The target is UPF0102 protein A3I72_08485, from the Nitrospinae/Tectomicrobia group.

Target sequence: MAREPARSGGARGEEAAGRHLEKCGYRILVRNYRGPRYEVDIVAEEKGVLAFVEVKTRRPGEDESGLLAVGPAKQHRIRRAAEHYLLTHPEARSAFCRFDVVIVEAGPGGEARPLRLLRDAFR

Starting nanobody, numbered sequentially: QVQLVESGGGLVQAGGSLRLSCAASRSISNIIAWGWYRQAPGKQRELVADIVRFLAPYYADSVKGRFTIARDNAKNTAYLQMNSLKPEDTAVYYCNAEDLDDPENDLWGQGTQVTVSS

Computed backbone of the complex, before any changes:
């Protein structure tokens, strides 16, 4: 069995975030919405609000303090994703948009567990 | 065939200013974004600034407060005002336009050289 790179942990985190979002009443629309100049981990809907969600994975022993902030360059790429999504999905154009962050943590046995959902993390 | 043509580059002393212009050869009805990129020798092309439909202009940290992007939709033109230029700003500057109707074939200019002497 080949050892999986660190990205496997990221994929598990995104899967866990998606499941948690669904339990919170989100409907997942797209995962890994990416292009040359835009990116966001999850596009979802919550009660008529279109949420663009960034997933952050905390490894055991990592400091949480930097995970809550999304840097300016990443915020811009996420805003580009929102603009691109709205322009290419006419059915969504009347929705309010929101930018959310989900923090997941690696659990015992390598499972990712939701730690925090921060709605409206930046504008 | 729409073409983008940059102008306004050149040689300038540190602390000086330049204004770059980028004009489309004909109207582009569904432009999502205008962007300015730069590539210095031995480095990868980097985003300097863009102006995306319905968003505030974005600037890379290295140029924020010194550079200003603008667009003139009536003229199918974008501008980059570059103030307080530094030798580190020396690069070929490229204009980019993203067309919603052909997202896989966005438009690039040929580039204009900006050289900032110390």
């Amino acid at each position: 069995m080949a050892r999986e790179p660190a990205r496997s942990g990221g994929a598990r985190g995104e899967e866990a975030a998606g499941r948690h979002l669904e339990k919170c009443g989100y409907r997942i629309l797209v995962r890994n919405y990416r292009g040359p100049r835009y990116e966001v981990d999850i596009v979802a809907e919550e009660k008529g609000v279109l949420a663009f969600v960034e997933v952050k994975t905390r490894r055991p022993g990592e400091d949480e303090s930097g995970l809550l902030a999304v840097g300016p360059a990443k915020q811009h790429r996420i805003r580009r994703a929102a603009e691109h999504y709205l322009l290419t999905h006419p059915e969504a154009r009347s929705a309010f948009c929101r930018f959310d962050v989900v923090i997941v943590e690696a659990g015992p046995g390598g499972e990712a567990r939701p730690l925090r959902l921060l709605r409206d993390a930046f504008r | 065939q729409v073409q983008l043509v940059e102008s306004g580059g050149g040689l300038v002393q540190a602390g000086g200013s330049l204004r770059l212009s980028c004009a489309a050869s004909r109207s582009i009805s569904n432009i999502i974004a205008w962007g300015w990129y730069r590539q210095a020798p031995g480095k990868q092309r980097e985003l300097v600034a863009d102006i995306v439909r319905f968003l505030a202009p974005y600037y890379a940290d290295s140029v924020k407060g010194r550079f200003t992007i603008a667009r003139d939709n009536a003229k199918n033109t974008a501008y980059l005002q570059m103030n307080s230029l530094k030798p580190e700003d020396t690069a070929v500057y490229y204009c980019n336009a993203e067309d919603l109707d052909d997202p896989e074939n966005d438009l690039w200019g040929q580039g204009t050289q900006v050289t900032v002497s110390s």

Every structure and outcome here is computed, and none has been measured.

Q: The starting nanobody is the first template. Its Leu55 touches target Arg79, Tyr58 touches Ala73 and His76, Leu100 touches Leu87, and Asp106 salt-bridges Arg37. What do L55Y, Y58T, L100M and D106Y do?

A: They are predicted to impair binding greatly, leaving no reliable pose. Losing the salt bridge may contribute.

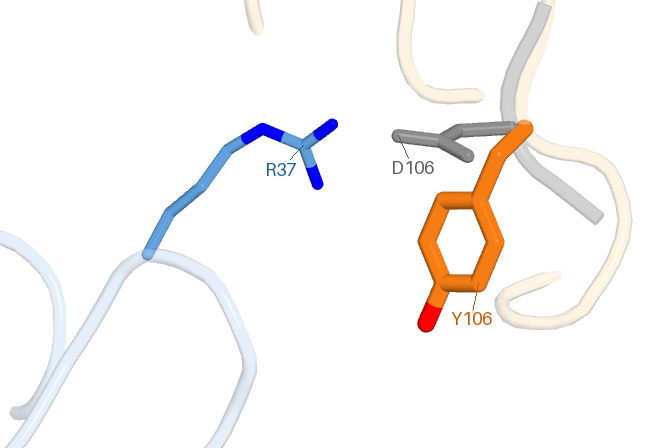
D106Y beside target Arg37, with the old side chain gray, the new one orange and target residues blue. These views use one predicted model apiece and draw its polar contacts as dashes; the text counts only contacts that most of the models share.

Q: Binder Val52 rests against target Arg80 and Glu83, and Leu55 against Arg79. How do V52L and L55G fare?

A: The variant ranks lower, and its placement is uncertain. Glycine removes a packing side chain and may loosen CDR2.

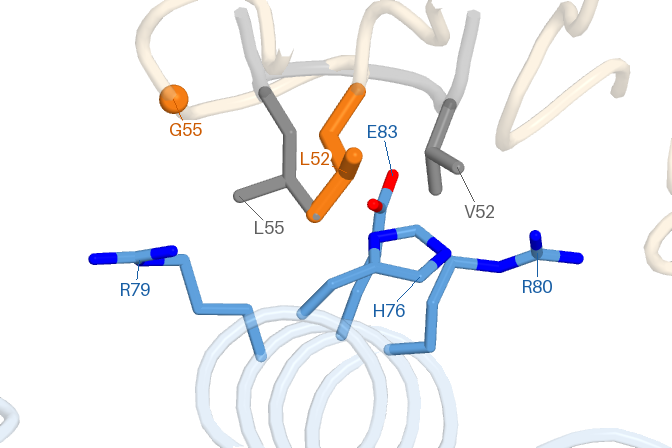
V52L and L55G near target Arg79, Arg80 and Glu83.

Q: Binder Ile32 contacts target Leu87, Ala33 grazes Arg80, Tyr58 meets Ala73 and His76, and Asp106 pairs with Arg37. What follows from I32T, A33L, Y58H and D106W?

A: A much weaker binder is expected, with no dependable pose. Reduced hydrophobic contact and a lost charge pair are both possible causes.

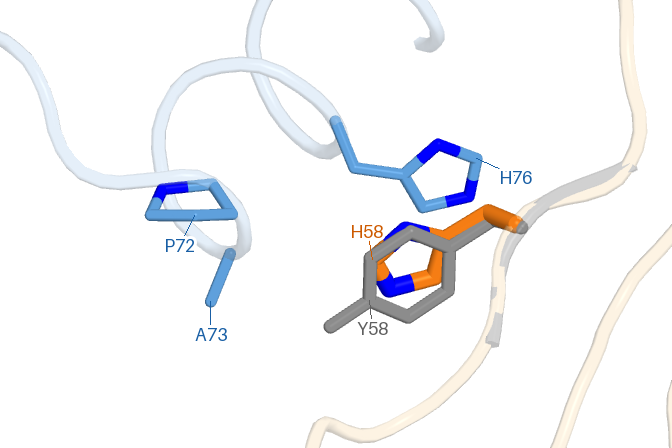
Y58H near target Ala73 and His76.

Q: Binder Glu98 salt-bridges target Arg37 and Arg80, while Val52 touches Arg80 and Glu83. Where do V52Q and E98K rank?

A: Far lower, without a credible pose. Lysine would bring positive charge between two arginines, which probably repel it.

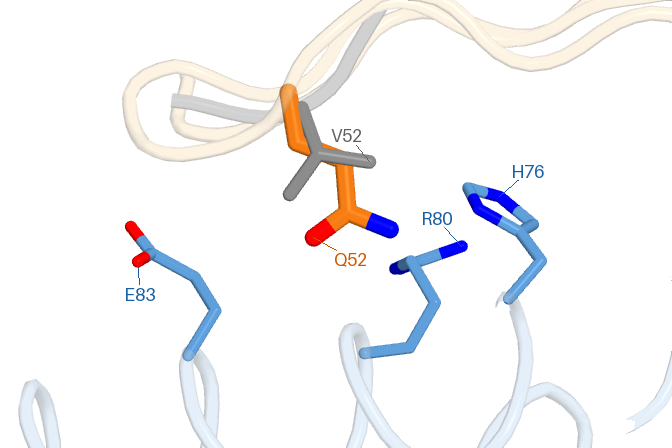
V52Q near target Arg80 and Glu83.

Q: Binder Arg53 brushes target Glu83 and Leu87, Tyr58 meets Ala73 and His76, Glu98 pairs with Arg37 and Arg80, and Asp106 with Arg37. What about R53N, Y58F, E98Y and D106L?

A: These swaps are predicted to be very damaging, and no clear pose emerges. The arginines lose both CDR3 charge partners, a plausible cause.

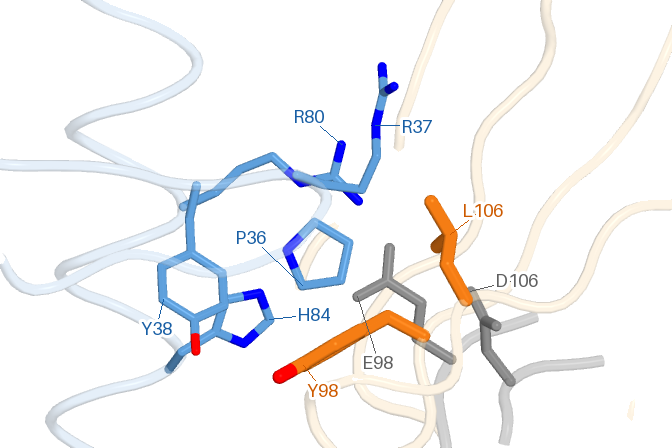
E98Y and D106L near target Arg37 and Arg80.

Q: Binder Ala33 grazes target Arg80, while Asp50 salt-bridges it and hydrogen-bonds to His76. What do A33L and D50Y bring?

A: They are predicted to improve binding greatly, and the variant becomes the template. Leu33 packs against Arg80, while Tyr50 hydrogen-bonds to His76 and Arg79. The pose shifts, bringing binder Ile32 onto Glu83 and His84 but breaking Glu98's bridge to Arg37. Fuller coverage of the target helix may explain the gain, though neither swap is tested alone.

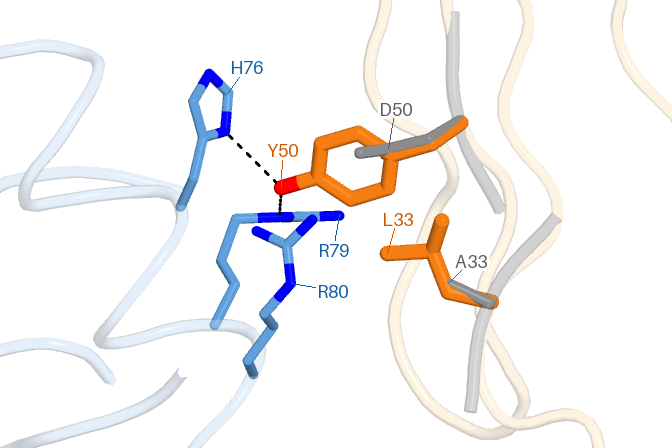
D50Y and A33L near target His76, Arg79 and Arg80.

Q: Binder Tyr50 hydrogen-bonds to target His76 and Arg79, Tyr58 touches His76, Leu100 touches His84 and Leu87, and Asn30 has no lasting contact. How do N30S, Y50D, Y58R and L100I compare?

A: They are inferior by the score. Asp50 salt-bridges Arg79 and Ile100 adds contact with Glu83. Arg58 hydrogen-bonds to His76 but also crowds Arg79, and repulsion there may outweigh the gains.

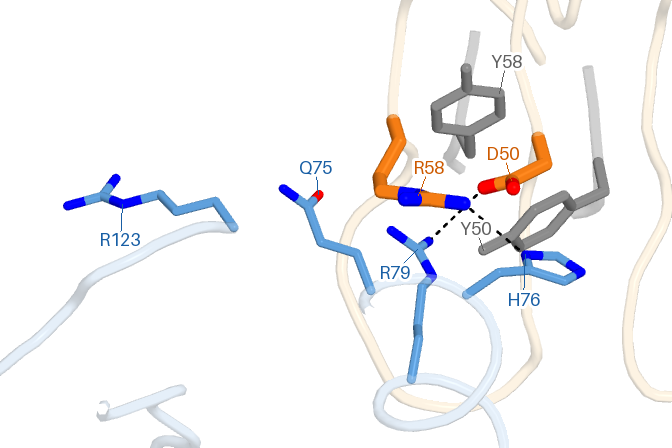
Y58R and Y50D near target His76, Arg79 and Arg123.

Q: Binder Ile32 covers target Glu83, His84 and Leu87; Leu33 meets Arg80; Leu55 touches Arg79, Glu83 and Cys97; and Tyr58 touches His76. What happens with I32Y, L33P, L55T and Y58W?

A: The variant ranks far lower and lacks a trustworthy pose. Proline could distort CDR1, and threonine offers less hydrophobic surface than leucine.

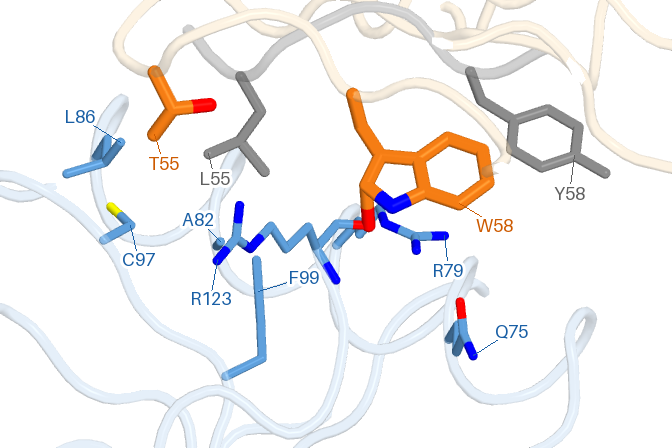
L55T and Y58W near target Arg79, Cys97 and Arg123.

Q: Binder Val52 touches target Glu83, Arg53 touches Leu87, and Tyr58 touches His76. The backbones of Arg53 and Ala56 hydrogen-bond to Glu83 and Arg79, respectively. What results from V52Y, R53N, A56P and Y58F?

A: The set is predicted to be advantageous and is carried forward. Tyr52 and Phe58 both reach Arg79, Asn53 adds a side-chain hydrogen bond to Glu83, and Pro56 gives up the backbone bond. Aromatic rings suit arginine's long stem and flat tip, which may account for the gain.

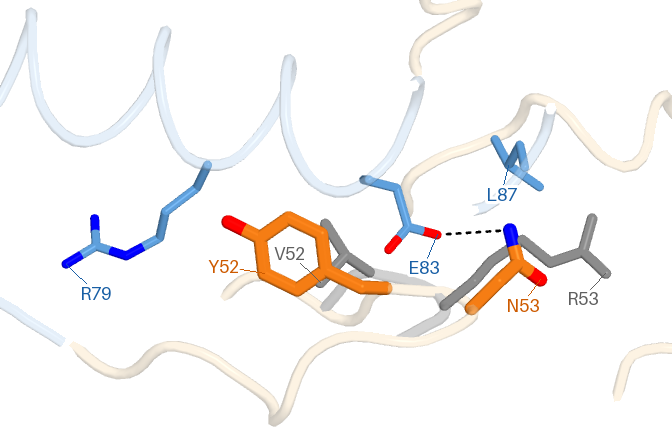
R53N and V52Y near target Arg79, Glu83 and Leu87.

Q: In this template, neither Ile32 nor Asn105 holds a steady contact with the target. What do I32T and N105Y do?

A: A far weaker binder is expected. Neither new residue engages the target, yet the pose moves, Asn53 loses its side-chain bond to Glu83, and Leu55 leaves Arg79 and Cys97. Direct contacts do not explain the shift.

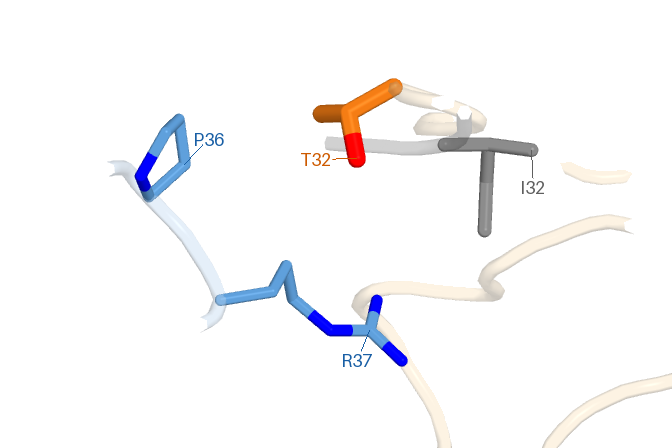
I32T, with target Pro36 and Arg37.

Q: Binder Tyr50 engages target His76 and Arg80, Asn53 engages Glu83 and Leu87, Phe58 touches His76 and Arg79, and Leu100 touches Arg37, Arg80, Glu83 and His84. Where do Y50D, N53R, F58Y and L100T land?

A: They are predicted to be tolerated, ranking about level, and the template stays. Asp50 hydrogen-bonds to His76, Arg53 keeps the backbone bond to Glu83, Tyr58 lies against Arg79, and Thr100 meets Leu87. Binder Ile32 settles onto Glu83 and Leu87, perhaps offsetting the losses.

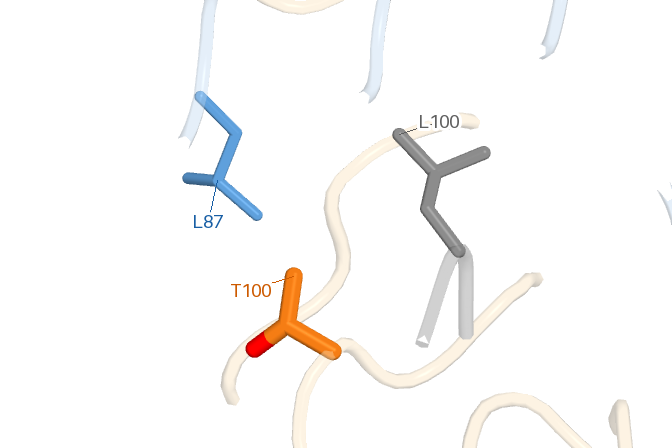
L100T beside target Leu87.

Q: Binder Leu100 lies among target Arg37, Arg80, Glu83 and His84, and Asp101 hydrogen-bonds to His84. How do L100N and D101S fare?

A: The pair is predicted to impair binding severely, and the pose becomes unreliable. Since polar threonine was tolerated at 100, asparagine's shape or the loss of Asp101 may matter more than polarity.

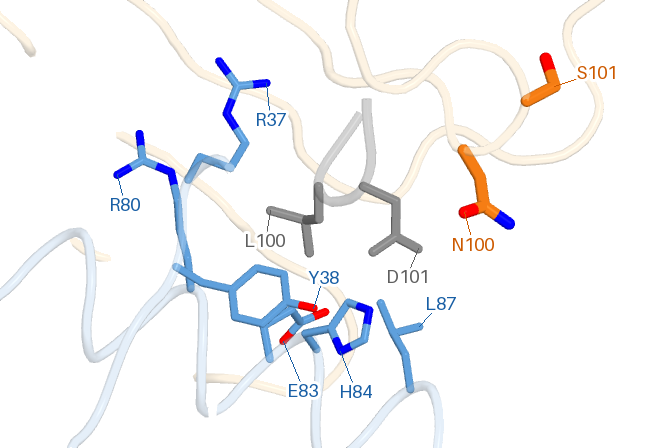
L100N and D101S near target Arg37, Arg80 and His84.

Q: Binder Phe58 touches target His76 and Arg79, and Asp99's backbone hydrogen-bonds to Arg37. What comes of F58R and D99L?

A: The variant ranks lower. Leu99 makes no lasting contact, while Arg58 bonds to the backbone of target Arg123 but again sits close to Arg79. Like charges probably count against it.

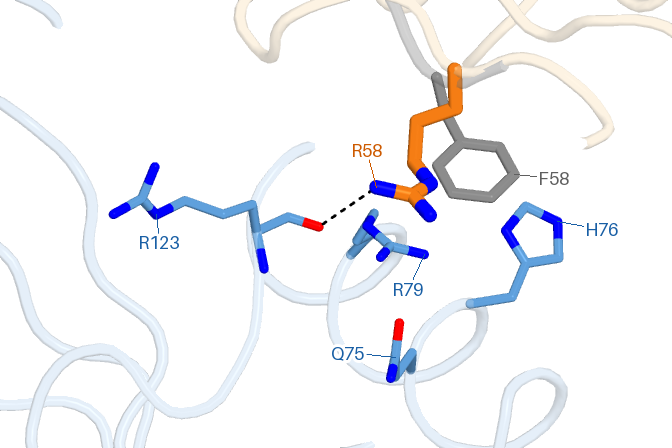
F58R near target His76, Arg79 and Arg123.

Q: Binder Tyr50 packs against target His76 and hydrogen-bonds to Arg80, whereas Trp34, Asp102 and Asn105 have no steady partners. What is the effect of W34M, Y50D, D102N and N105Y?

A: The result is superior by the score and becomes the template. Asp50 hydrogen-bonds to His76, Tyr105 skims Arg37, and Met34 and Asn102 stay off the target. Binder Ile32 now covers Glu83, His84 and Leu87, so the benefit may be indirect. Tyrosine at 50 evidently is not essential.

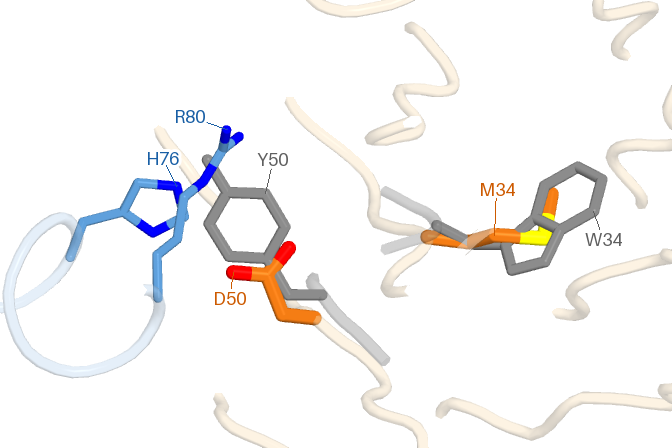
Y50D and W34M, with target His76 and Arg80.

Q: Binder Ile32 covers target Glu83, His84 and Leu87; Tyr52 hydrogen-bonds to Arg79 and touches Glu83; Glu104 touches Pro36; and Asn30 is free. What about N30I, I32E, Y52V and E104D?

A: They are predicted to be highly damaging, with no convincing pose. Glu32 would put negative charge beside Glu83, and valine cannot supply tyrosine's hydrogen bond.

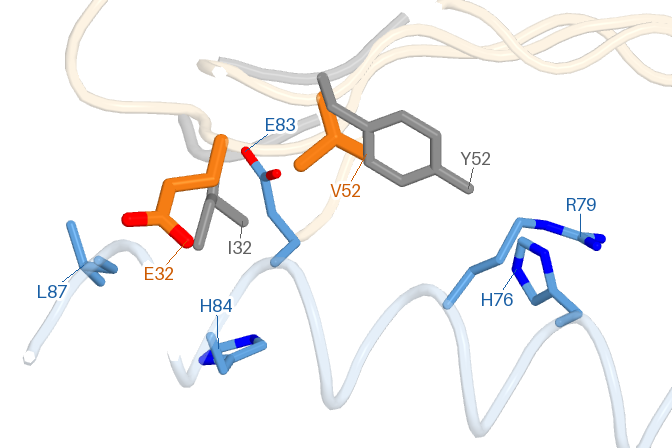
I32E and Y52V near target Arg79, Glu83 and Leu87.

Q: Binder Leu33 touches target Arg80, Tyr52 hydrogen-bonds to Arg79, Glu104 touches Pro36, and Leu55 nestles among Arg79, Ala82, Glu83, Leu86 and Cys97. How do L33F, Y52L, L55I and E104D compare?

A: A weaker binder is expected. Phe33 keeps Arg80, and Ile55 holds leucine's contacts while reaching target Phe99. However, Leu52 packs without the hydrogen bond and the shorter Asp104 leaves Pro36, either of which could contribute.

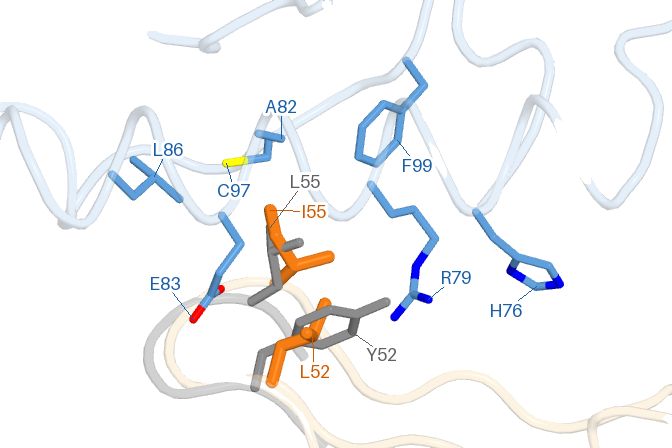
L55I and Y52L near target Arg79, Glu83, Leu86 and Phe99.

Q: Binder Leu55 occupies that same pocket, and Leu100 touches target Leu87. What do L55Y and L100K do?

A: The variant is far inferior by the score and cannot be placed reliably. Tyrosine may overfill the pocket, and lysine adds positive charge near an arginine-rich surface.

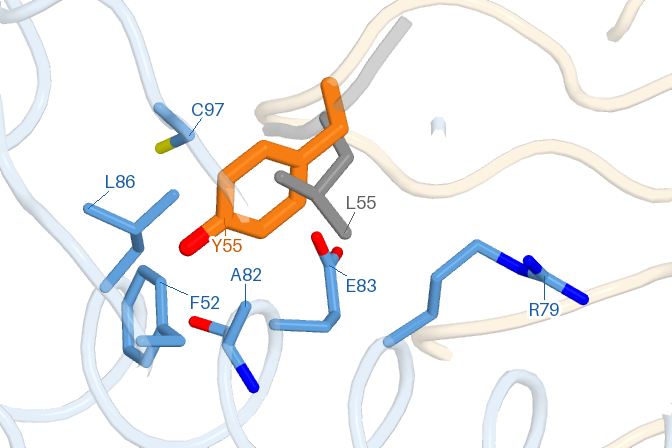
L55Y near target Ala82, Leu86 and Cys97.

Q: Binder Tyr52 engages target Arg79 and Glu83; Phe54 covers Glu83, Leu86, Leu87 and Arg93; Glu104 touches Pro36; and Asp106 salt-bridges Arg37 and Arg80. What follows from Y52D, F54L, E104D and D106I?

A: Binding is predicted to be greatly impaired, with no firm pose. Removing both rings and the salt bridges probably costs too much.

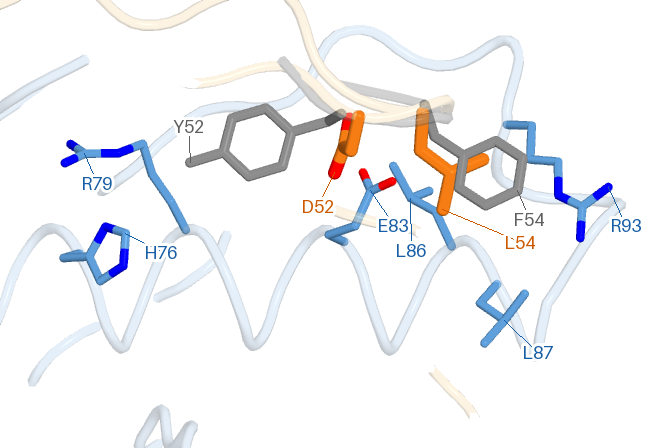
F54L and Y52D near target Arg79, Glu83, Leu86 and Leu87.

The best design is the template from trial 14, which ranks far above the start and has a confidently predicted interface. It carries A33L, W34M, V52Y, R53N, A56P, Y58F, D102N and N105Y, with position 50 back to aspartate.

Final sequence: QVQLVESGGGLVQAGGSLRLSCAASRSISNIILMGWYRQAPGKQRELVADIYNFLPPFYADSVKGRFTIARDNAKNTAYLQMNSLKPEDTAVYYCNAEDLDNPEYDLWGQGTQVTVSS

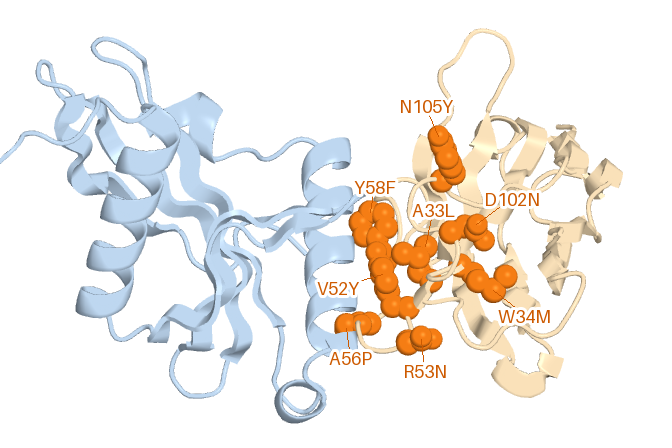
The final complex, with the target pale blue, the binder pale orange and side chains that differ from the start as orange spheres.

The predictions favor a binder that covers the target helix from His76 to Leu87, though swaps always came in groups, so individual preferences are inferred. Aliphatic side chains suit binder positions 32 (against His84 and Leu87), 33 (against Arg80) and 55 (between Ala82, Leu86 and Cys97). Aromatic rings suit 52 and 58, against Arg79, and 54, over Leu86 and Leu87, while the CDR2 backbone hydrogen-bonds to Glu83. Acidic residues at 98 and 106 complement Arg80 and Arg37, and position 50 takes either aspartate or tyrosine beside His76.

The predictions argue against positive charge at binder positions 58, 98 and 100, polar residues at 32, a tiny or aromatic side chain at 55, and giving up Asp106.